# Reading a nanobody interface on an ester cyclase

The target is an ester cyclase from Actinomycetes, possibly a single domain of the full protein.

Target sequence: MSREENKVIIRRVFDEIASKGDFDVVDEIYAEDYLDHAPFPGAPAGRAGVKHSIGGLRTAFPDLHVTVEDMSAHGDKVAAHNTWAGTHTGEVLGISPTGRSVSFGGVVVFRLKNGLIVERWAIDLELDLLKELGMNLRWSRPKV

The binder is a 112-residue nanobody, numbered sequentially rather than by an antibody scheme.

Starting sequence: EVQLVESGGGLVQAGGSLRLSCVASGITEPGLMMAWYRQPPGNERDWVATIILDRTKYADSVKGRFTVSRDNAKNTLYLQMNSLEPEDTATYYCWDLIYDIWGQGTLVTVSS

In silico complex, binder last:
């Protein structure tokens, strides 16, 4: 798969899965043996974790929207800098709805193989969210 | 061939500072994700710091004392180490995700 084709696949994560809730796309573009090195707290392993994590965010923020600020591809990897935004009207990470409008960001790197997402690394999307909700949280170190 | 070469290590007194460099050669792409690790004598390699795009994260033991940065025009990753302690004595390695390669390491010795 070309770098441009890989970027198109990764944009679907944000545009279709996150922003529109089209979870059938997870089964289409994620590998069965997918590994997340920076899983959202409480997420199950594998691509079920993608559905669980984004599903939880969409429940907590029914107006969830993701803006891709920057995206670059290098070899079999795609990096993205994203801004996630929404109004906190449902429970997330054990936090009751606050009614706050929040904007939180992070950086992510995906590895693709044969047009499927096989690995993910990330810095601090969930920590930014917790800070925006007024929480002080200790976190795990990134796995490398 | 792609290579990472660390430099800037040496002997320094406790409380001192060093700046490590990791120069990438033979690359056609700037690093997306790079990291610093260190291996204290007789111990396993420990994570120190990671940079992905414009975001950085640090191990608790170095937070506030170490700063990672990079210059993509020079293909160089830096580790500024301040307020060094004897426990920071280690061989320091850089790592690049795109190429999945390590440098050969640079030794930092912090004397009391």
């Amino acid at each position: 798969m070309s770098r441009e084709e890989n970027k198109v696949i990764i944009r679907r994560v944000f545009d279709e899965i996150a922003s529109k809730g089209d979870f059938d796309v997870v089964d289409e573009i994620y590998a069965e043996d997918y590994l997340d090195h920076a899983p959202f707290p409480g997420a199950p392993a594998g691509r079920a974790g993608v559905k669980h994590s984004i599903g939880g965010l969409r429940t907590a923020f029914p107006d969830l929207h993701v803006t891709v600020e920057d995206m670059s591809a290098h070899g079999d990897k795609v990096a993205a800098h994203n801004t996630w935004a929404g109004t906190h009207t449902g429970e997330v990470l054990g936090i009751s709805p606050t009614g706050r409008s929040v904007s939180f960001g992070g950086v992510v790197v995906f590895r693709l193989k044969n047009g499927l997402i096989v690995e993910r690394w990330a810095i601090d999307l969930e920590l930014d969210l917790l800070k925006e909700l007024g929480m002080n949280l200790r976190w795990s170190r990134p796995k490398v | 061939e792609v290579q990472l070469v660390e430099s800037g290590g040496g002997l320094v007194q406790a409380g001192g500072s060093l700046r490590l460099s990791c120069v990438a050669s033979g690359i056609t792409e700037p690093g997306l994700m790079m990291a610093w690790y260190r291996q204290p004598p007789g111990n396993e390699r420990d994570w120190v710091a990671t940079i992905i795009l414009d975001r950085t994260k640090y191990a608790d033991s170095v937070k506030g004392r170490f700063t990672v940065s990079r210059d993509n025009a020079k293909n160089t990753l830096y580790l500024q180490m301040n307020s060094l302690e004897p426990e920071d004595t280690a061989t320091y390695y850089c790592w690049d995700l795109i190429y999945d390669i390590w440098g050969q390491g640079t030794l930092v010795t912090v004397s009391s």

The site lies mainly on the target's strands, where hydrophobic Ala79, Val107, Val109, Trp121 and Ile123 sit alongside polar His74, Lys77, His81 and Arg111. The nanobody meets it chiefly through its binding loops, CDR1, CDR2 and CDR3. Every structure and binding effect described here is a computational prediction, not a measurement.

Each variant makes one swap in the running best, initially the starting design, and is compared with it.

## 1. Leu32Phe

What does an aromatic ring do at this CDR1 position?

Prediction: Leu32Phe is expected to reduce affinity. The binder's leucine rests against target His74 and Ala79, whereas the model cannot place the phenylalanine variant reliably. The ring may be hard to accommodate in this design. Leucine stays.

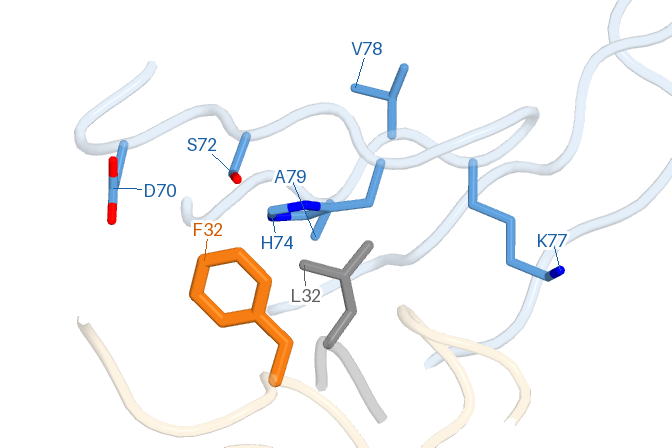
Leu32Phe near target Ser72, His74, Lys77 and Ala79, with the old side chain gray, the new one orange and target residues blue. Here and below, any dashes link polar atoms that lie close in one sampled model; the discussion ignores those that don't recur across predictions.

## 2. Leu53Asn

Can a polar amide replace a leucine in CDR2?

Prediction: Leu53Asn makes the nanobody far less likely to bind, by the model. Leucine covers target Ala79 and Val107, and with asparagine no dependable binding arrangement emerges. Lost hydrophobic contact is a possible cause, though there is no reliable structure to confirm it. The swap is dropped.

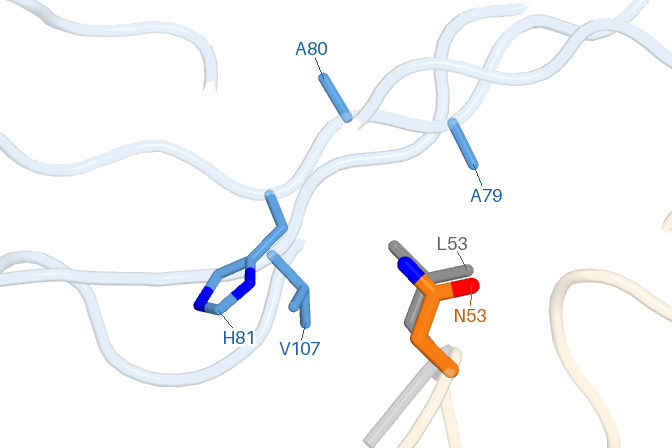
Leu53Asn, laid onto the earlier design's pose, beside target Ala79, His81 and Val107.

## 3. Leu53Asp

How does a negative charge fare in the same place?

Prediction: Leu53Asp leaves expected affinity about the same. Aspartate gives up leucine's contacts with target Ala79 and Val107 and only grazes target His81, while the nanobody shifts position. Lost hydrophobic contact therefore cannot alone account for the asparagine result, and the contacts do not explain why these similar side chains differ so much. Leucine stays.

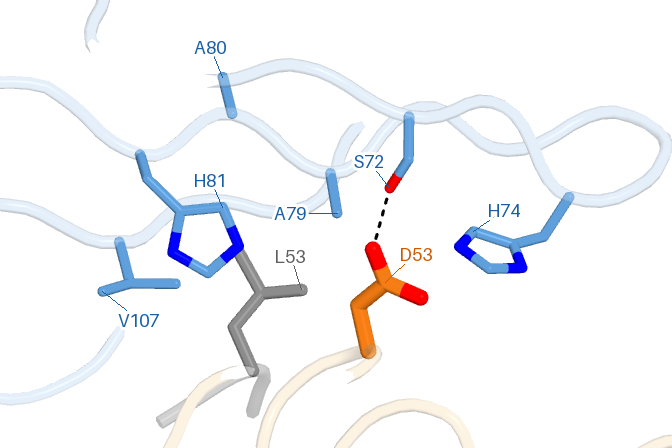
Leu53Asp with target His74, Ala79, His81 and Val107.

## 4. Ile98Asp

What happens when a CDR3 isoleucine becomes acidic?

Prediction: Ile98Asp is expected to enhance affinity. Both side chains lie against target His74, but the surrounding contacts change. Binder Leu32 gains target Ser72 and Val78, and binder Ile52 reaches target Val109. Meanwhile, binder Arg55 loses target Ile123, and binder Leu97 loses Val109.

A small acid may suit the neighborhood of target His74 and positively charged Lys77, although no salt bridge appears there. This variant becomes the running best.

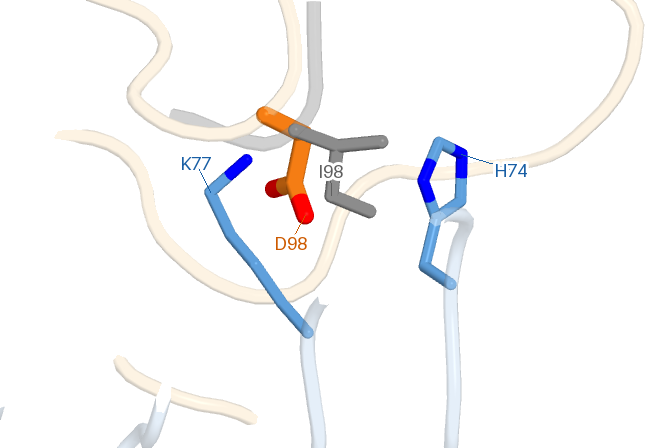
Ile98Asp beside target His74 and Lys77.

## 5. Asp98Tyr

How about tyrosine at that position?

Prediction: Asp98Tyr is predicted to impair binding severely. Aspartate sits against target His74, but the tyrosine variant finds no convincing placement. The swap removes the charge and adds considerable bulk, and either could be responsible. Aspartate is retained.

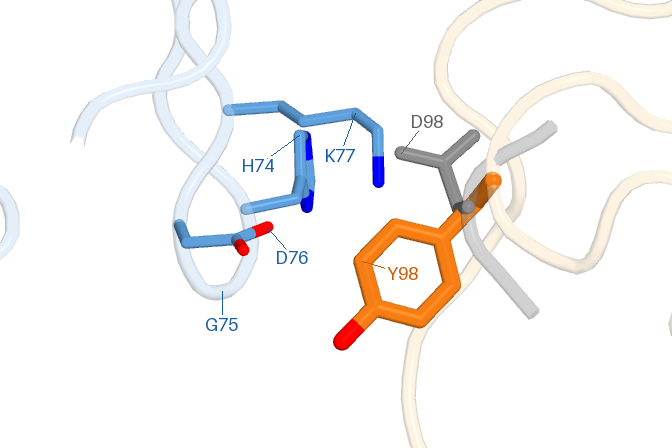
Asp98Tyr near target His74, Gly75, Asp76 and Lys77.

## 6. Asp100Glu

Does lengthening another CDR3 acid by one carbon matter?

Prediction: With Asp100Glu, the nanobody is about as likely to bind, by the model. Aspartate has no consistent partner on the target, and glutamate merely brushes target Lys77. So faint a contact probably contributes little. The running best is unchanged.

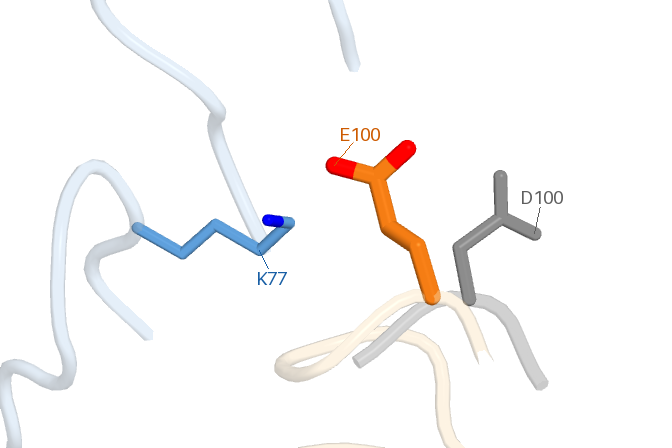
Asp100Glu with target Lys77.

## 7. Met33Phe

What if a flexible methionine in CDR1 becomes a rigid ring?

Prediction: A large reduction in affinity is expected from Met33Phe. Methionine leans on target Trp121. Phenylalanine keeps that contact and adds target Val109, but the nanobody moves and binder Leu32 loses target Val78. The ring may fit only by displacing its neighbors, so an added contact need not be an advantage. Methionine stays.

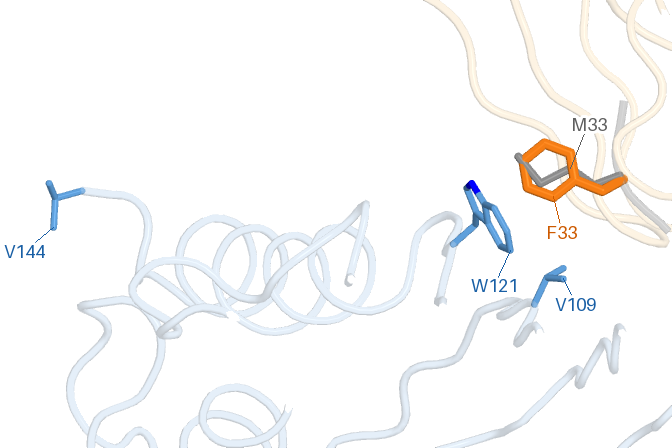
Met33Phe among target Val109, Trp121 and Val144.

## 8. Leu32Ile

Are leucine and its isomer interchangeable in CDR1?

Prediction: Leu32Ile is predicted to impair binding greatly. In the running best, leucine touches target Ser72, His74, Lys77, Val78 and Ala79, while isoleucine keeps only His74 and Ala79. Isoleucine branches closer to the backbone, which probably stops it from spreading across this patch. The swap is set aside.

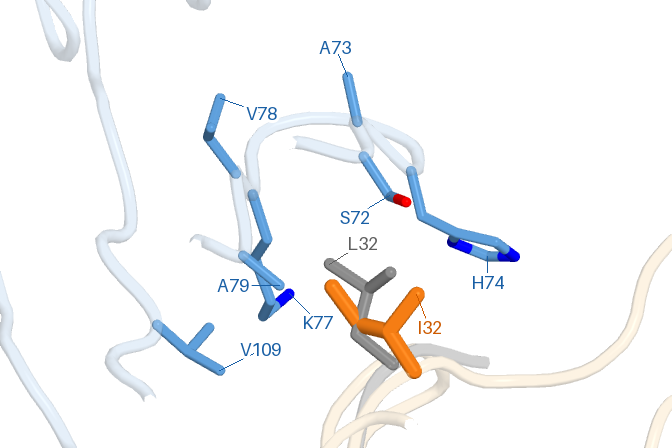
Leu32Ile against target Ser72, His74, Lys77, Val78 and Ala79.

## 9. Leu32Phe

How does the ring fare with binder Asp98 in place?

Prediction: Here Leu32Phe is predicted to improve binding. Phenylalanine keeps all of leucine's partners and adds target Ala73 and Val109. In CDR2, Ile52 trades target Val109 for Trp121, Leu53 reaches target His81, and Asp54 forms a hydrogen bond to that histidine.

The only sequence difference from variant 1 is aspartate instead of isoleucine at binder position 98. That change may let the nanobody sit so that the ring fits. This variant is the new running best.

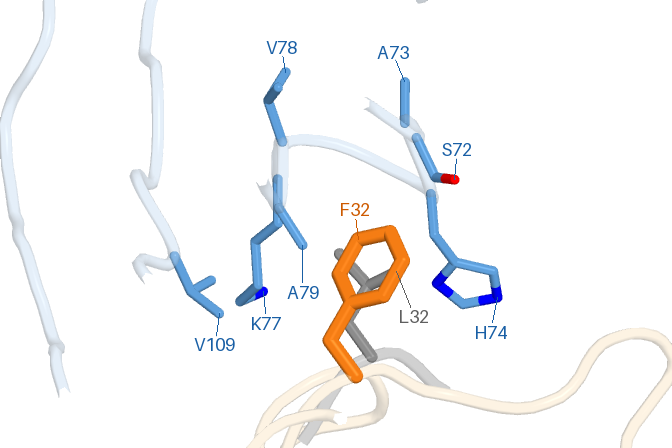
Leu32Phe with target Ser72, Ala73, His74, Lys77, Val78, Ala79 and Val109.

## 10. Ile52Val

What is the effect of trimming one carbon from this CDR2 side chain?

Prediction: The Ile52Val variant is much less likely to bind, by the model. Isoleucine nestles among target Val107, Trp121, Ala122 and Ile123, and with valine the complex has no trustworthy arrangement. The shorter side chain may leave this hydrophobic patch underfilled. Isoleucine remains.

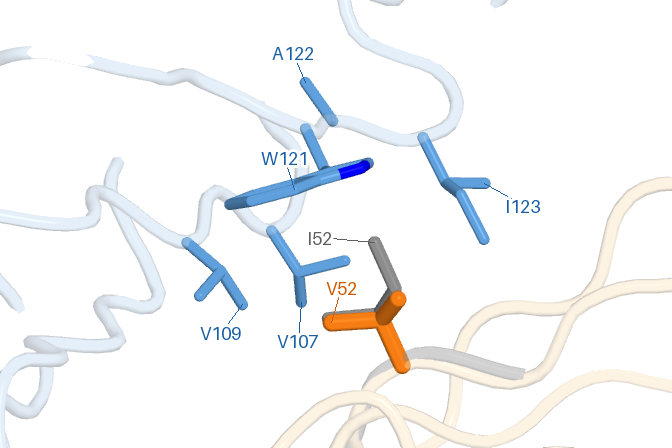
Ile52Val, laid onto the earlier design's pose, near target Val107, Trp121, Ala122 and Ile123.

## 11. Leu97Phe

How does phenylalanine compare with leucine in CDR3?

Prediction: Leu97Phe is expected to reduce affinity sharply. Both residues contact target Lys77 and Trp121, so the contacts do not explain the result. The ring might be cramped between those long side chains. Leucine is kept.

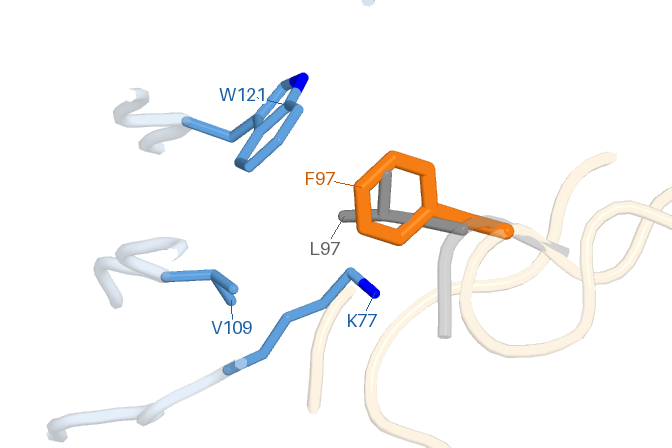
Leu97Phe beside target Lys77, Val109 and Trp121.

## 12. Lys57Arg

Does the kind of positive side chain matter at the end of CDR2?

Prediction: Lys57Arg has essentially no predicted effect on binding. Lysine touches target Ile123 and Val144, and arginine keeps only Ile123. Both are long and positively charged, and the Val144 contact appears dispensable. Lysine stays.

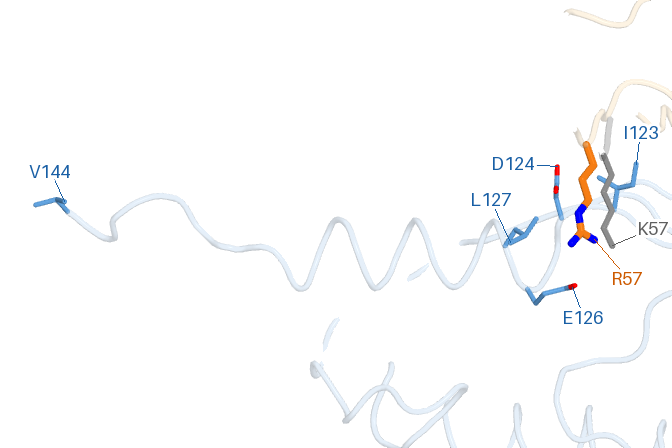
Lys57Arg near target Ile123, Asp124, Glu126 and Val144.

## 13. Asp98Ser

What does a small, uncharged side chain do at this CDR3 position?

Prediction: Asp98Ser makes binding less likely, by the model. In the running best, aspartate only skims target His74 and Lys77. Serine lies against His74 with a backbone hydrogen bond, and binder Glu29 also gains a hydrogen bond to that histidine. However, binder Phe32 loses target Val78, binder Asp54 loses its packing against target His81, and binder Arg55 loses a salt bridge to target Asp124.

Aspartate outperforms isoleucine, tyrosine and serine, which suggests that its charge matters, perhaps by helping to orient the nanobody. It is retained.

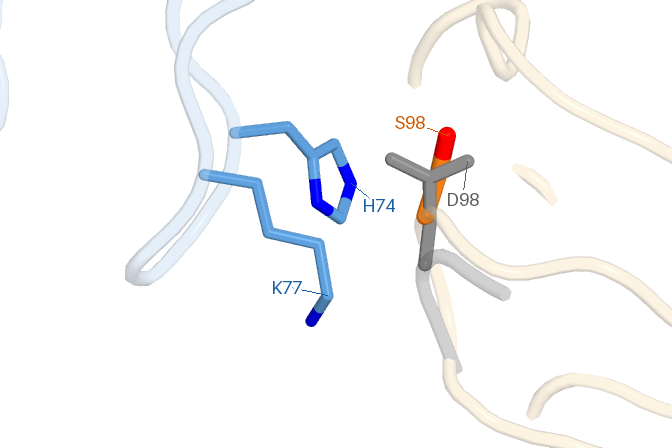
Asp98Ser with target His74 and Lys77.

## 14. Asp100Glu

What does the longer acid do alongside binder Phe32?

Prediction: This time Asp100Glu is expected to enhance affinity. Aspartate still lacks a regular partner, whereas glutamate forms a salt bridge with target Arg111. Binder Glu29 gains a hydrogen bond to target His74, while binder Arg55 loses its bridge to target Asp124.

Only Phe32 distinguishes this sequence from variant 6, so the ring may seat the nanobody where glutamate can reach the arginine. The swap joins the running best.

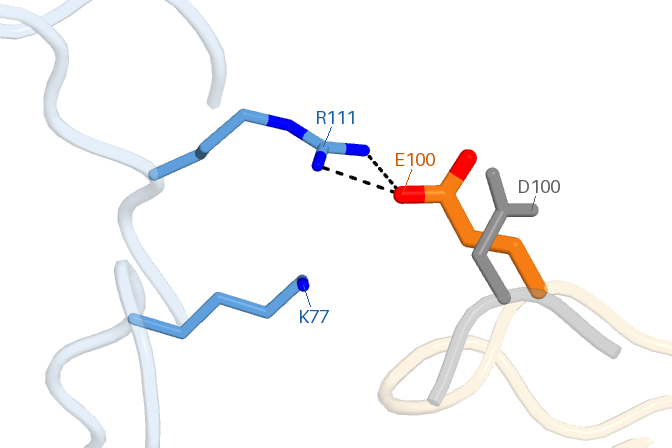
Asp100Glu near target Lys77 and Arg111.

## 15. Phe32Ile

Can a branched aliphatic side chain stand in for the CDR1 ring?

Prediction: Phe32Ile is predicted to impair binding substantially. Of the broad target patch under phenylalanine, isoleucine holds only His74 and Ala79, as in variant 8. Binder Ile52 regains target Val109, but binder Leu53 and Asp54 both lose target His81. This suggests that position 32 also influences how CDR2 sits. Phenylalanine stays.

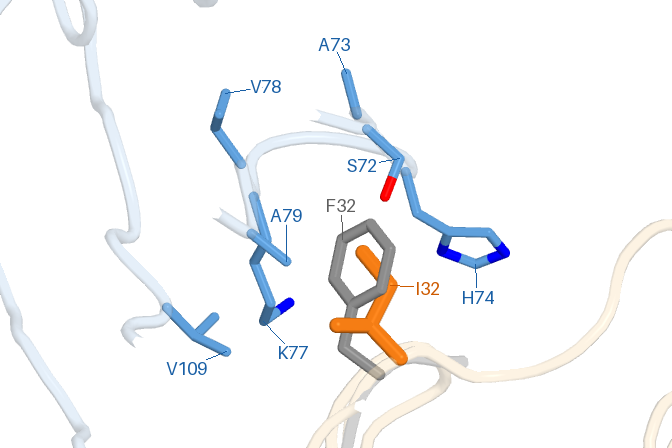
Phe32Ile against target Ser72, Ala73, His74, Lys77, Val78, Ala79 and Val109.

## 16. Ile52Ser

What follows from placing a hydroxyl at this CDR2 position?

Prediction: Expected affinity is greatly reduced by Ile52Ser. Serine keeps target Val107 but loses Trp121, Ala122 and Ile123, and the nanobody shifts. Binder Thr50 gains target Ile123, binder Leu97 gains target Val109, and binder Lys57 forms a salt bridge with target Asp128. CDR1, however, loses its hydrogen bond to target His74 and its contacts with target Val78 and Trp121.

Like valine, serine is probably too small for the patch. Isoleucine is kept.

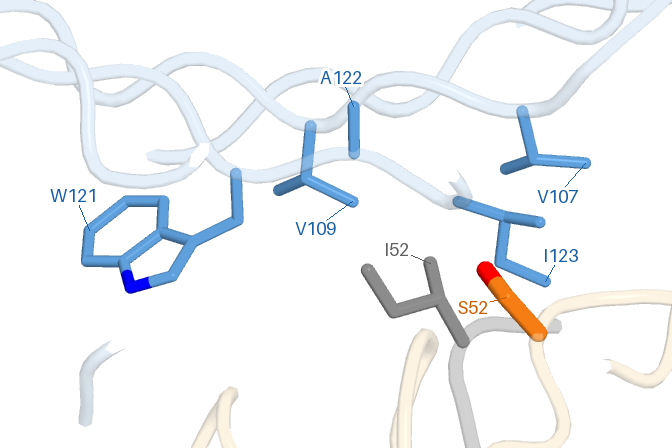
Ile52Ser among target Val107, Val109, Trp121, Ala122 and Ile123.

## What this target wants from a binder

The overall best is variant 14, carrying Leu32Phe + Ile98Asp + Asp100Glu. It is far more likely to bind than the starting design, by the model, and its interface is predicted with confidence.

Final sequence: EVQLVESGGGLVQAGGSLRLSCVASGITEPGFMMAWYRQPPGNERDWVATIILDRTKYADSVKGRFTVSRDNAKNTLYLQMNSLEPEDTATYYCWDLDYEIWGQGTLVTVSS

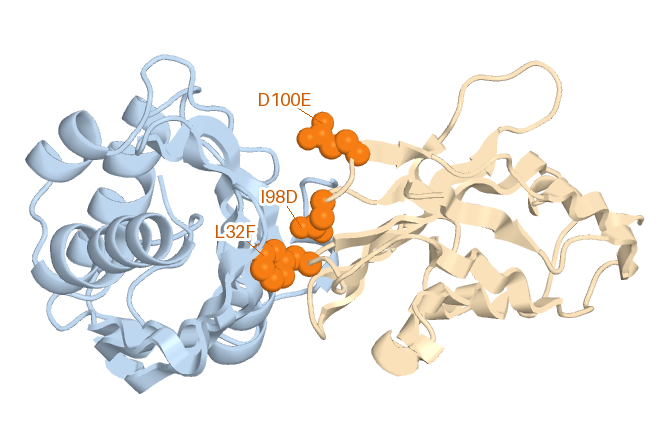
The final complex, with the target pale blue, the binder pale orange and side chains that differ from the start as orange spheres.

The predictions favor a closely fitted hydrophobic center. Binder Phe32 covers the target strands around His74 and Ala79, and binder Ile52 fills the patch between target Val107 and Ile123. Binder Met33 and Leu97 meet target Trp121 with non-aromatic side chains.

Around that center, they favor acids in CDR3: short Asp98 beside target His74, and longer Glu100 reaching target Arg111. The modelled interface also pairs binder Glu29 with target Arg3, binder Asp54 with target His81, and binder Arg55 with target Asp128, though no swap tests these directly. Binder position 57 accepts lysine or arginine, and position 53 tolerates aspartate in the one setting tried.

The predictions argue against isoleucine at binder position 32, smaller residues at 52, asparagine at 53, phenylalanine at 33 or 97, and uncharged residues at 98. They also favor judging swaps in context, since Phe32 helps only once Asp98 is present, and Glu100 only once Phe32 is.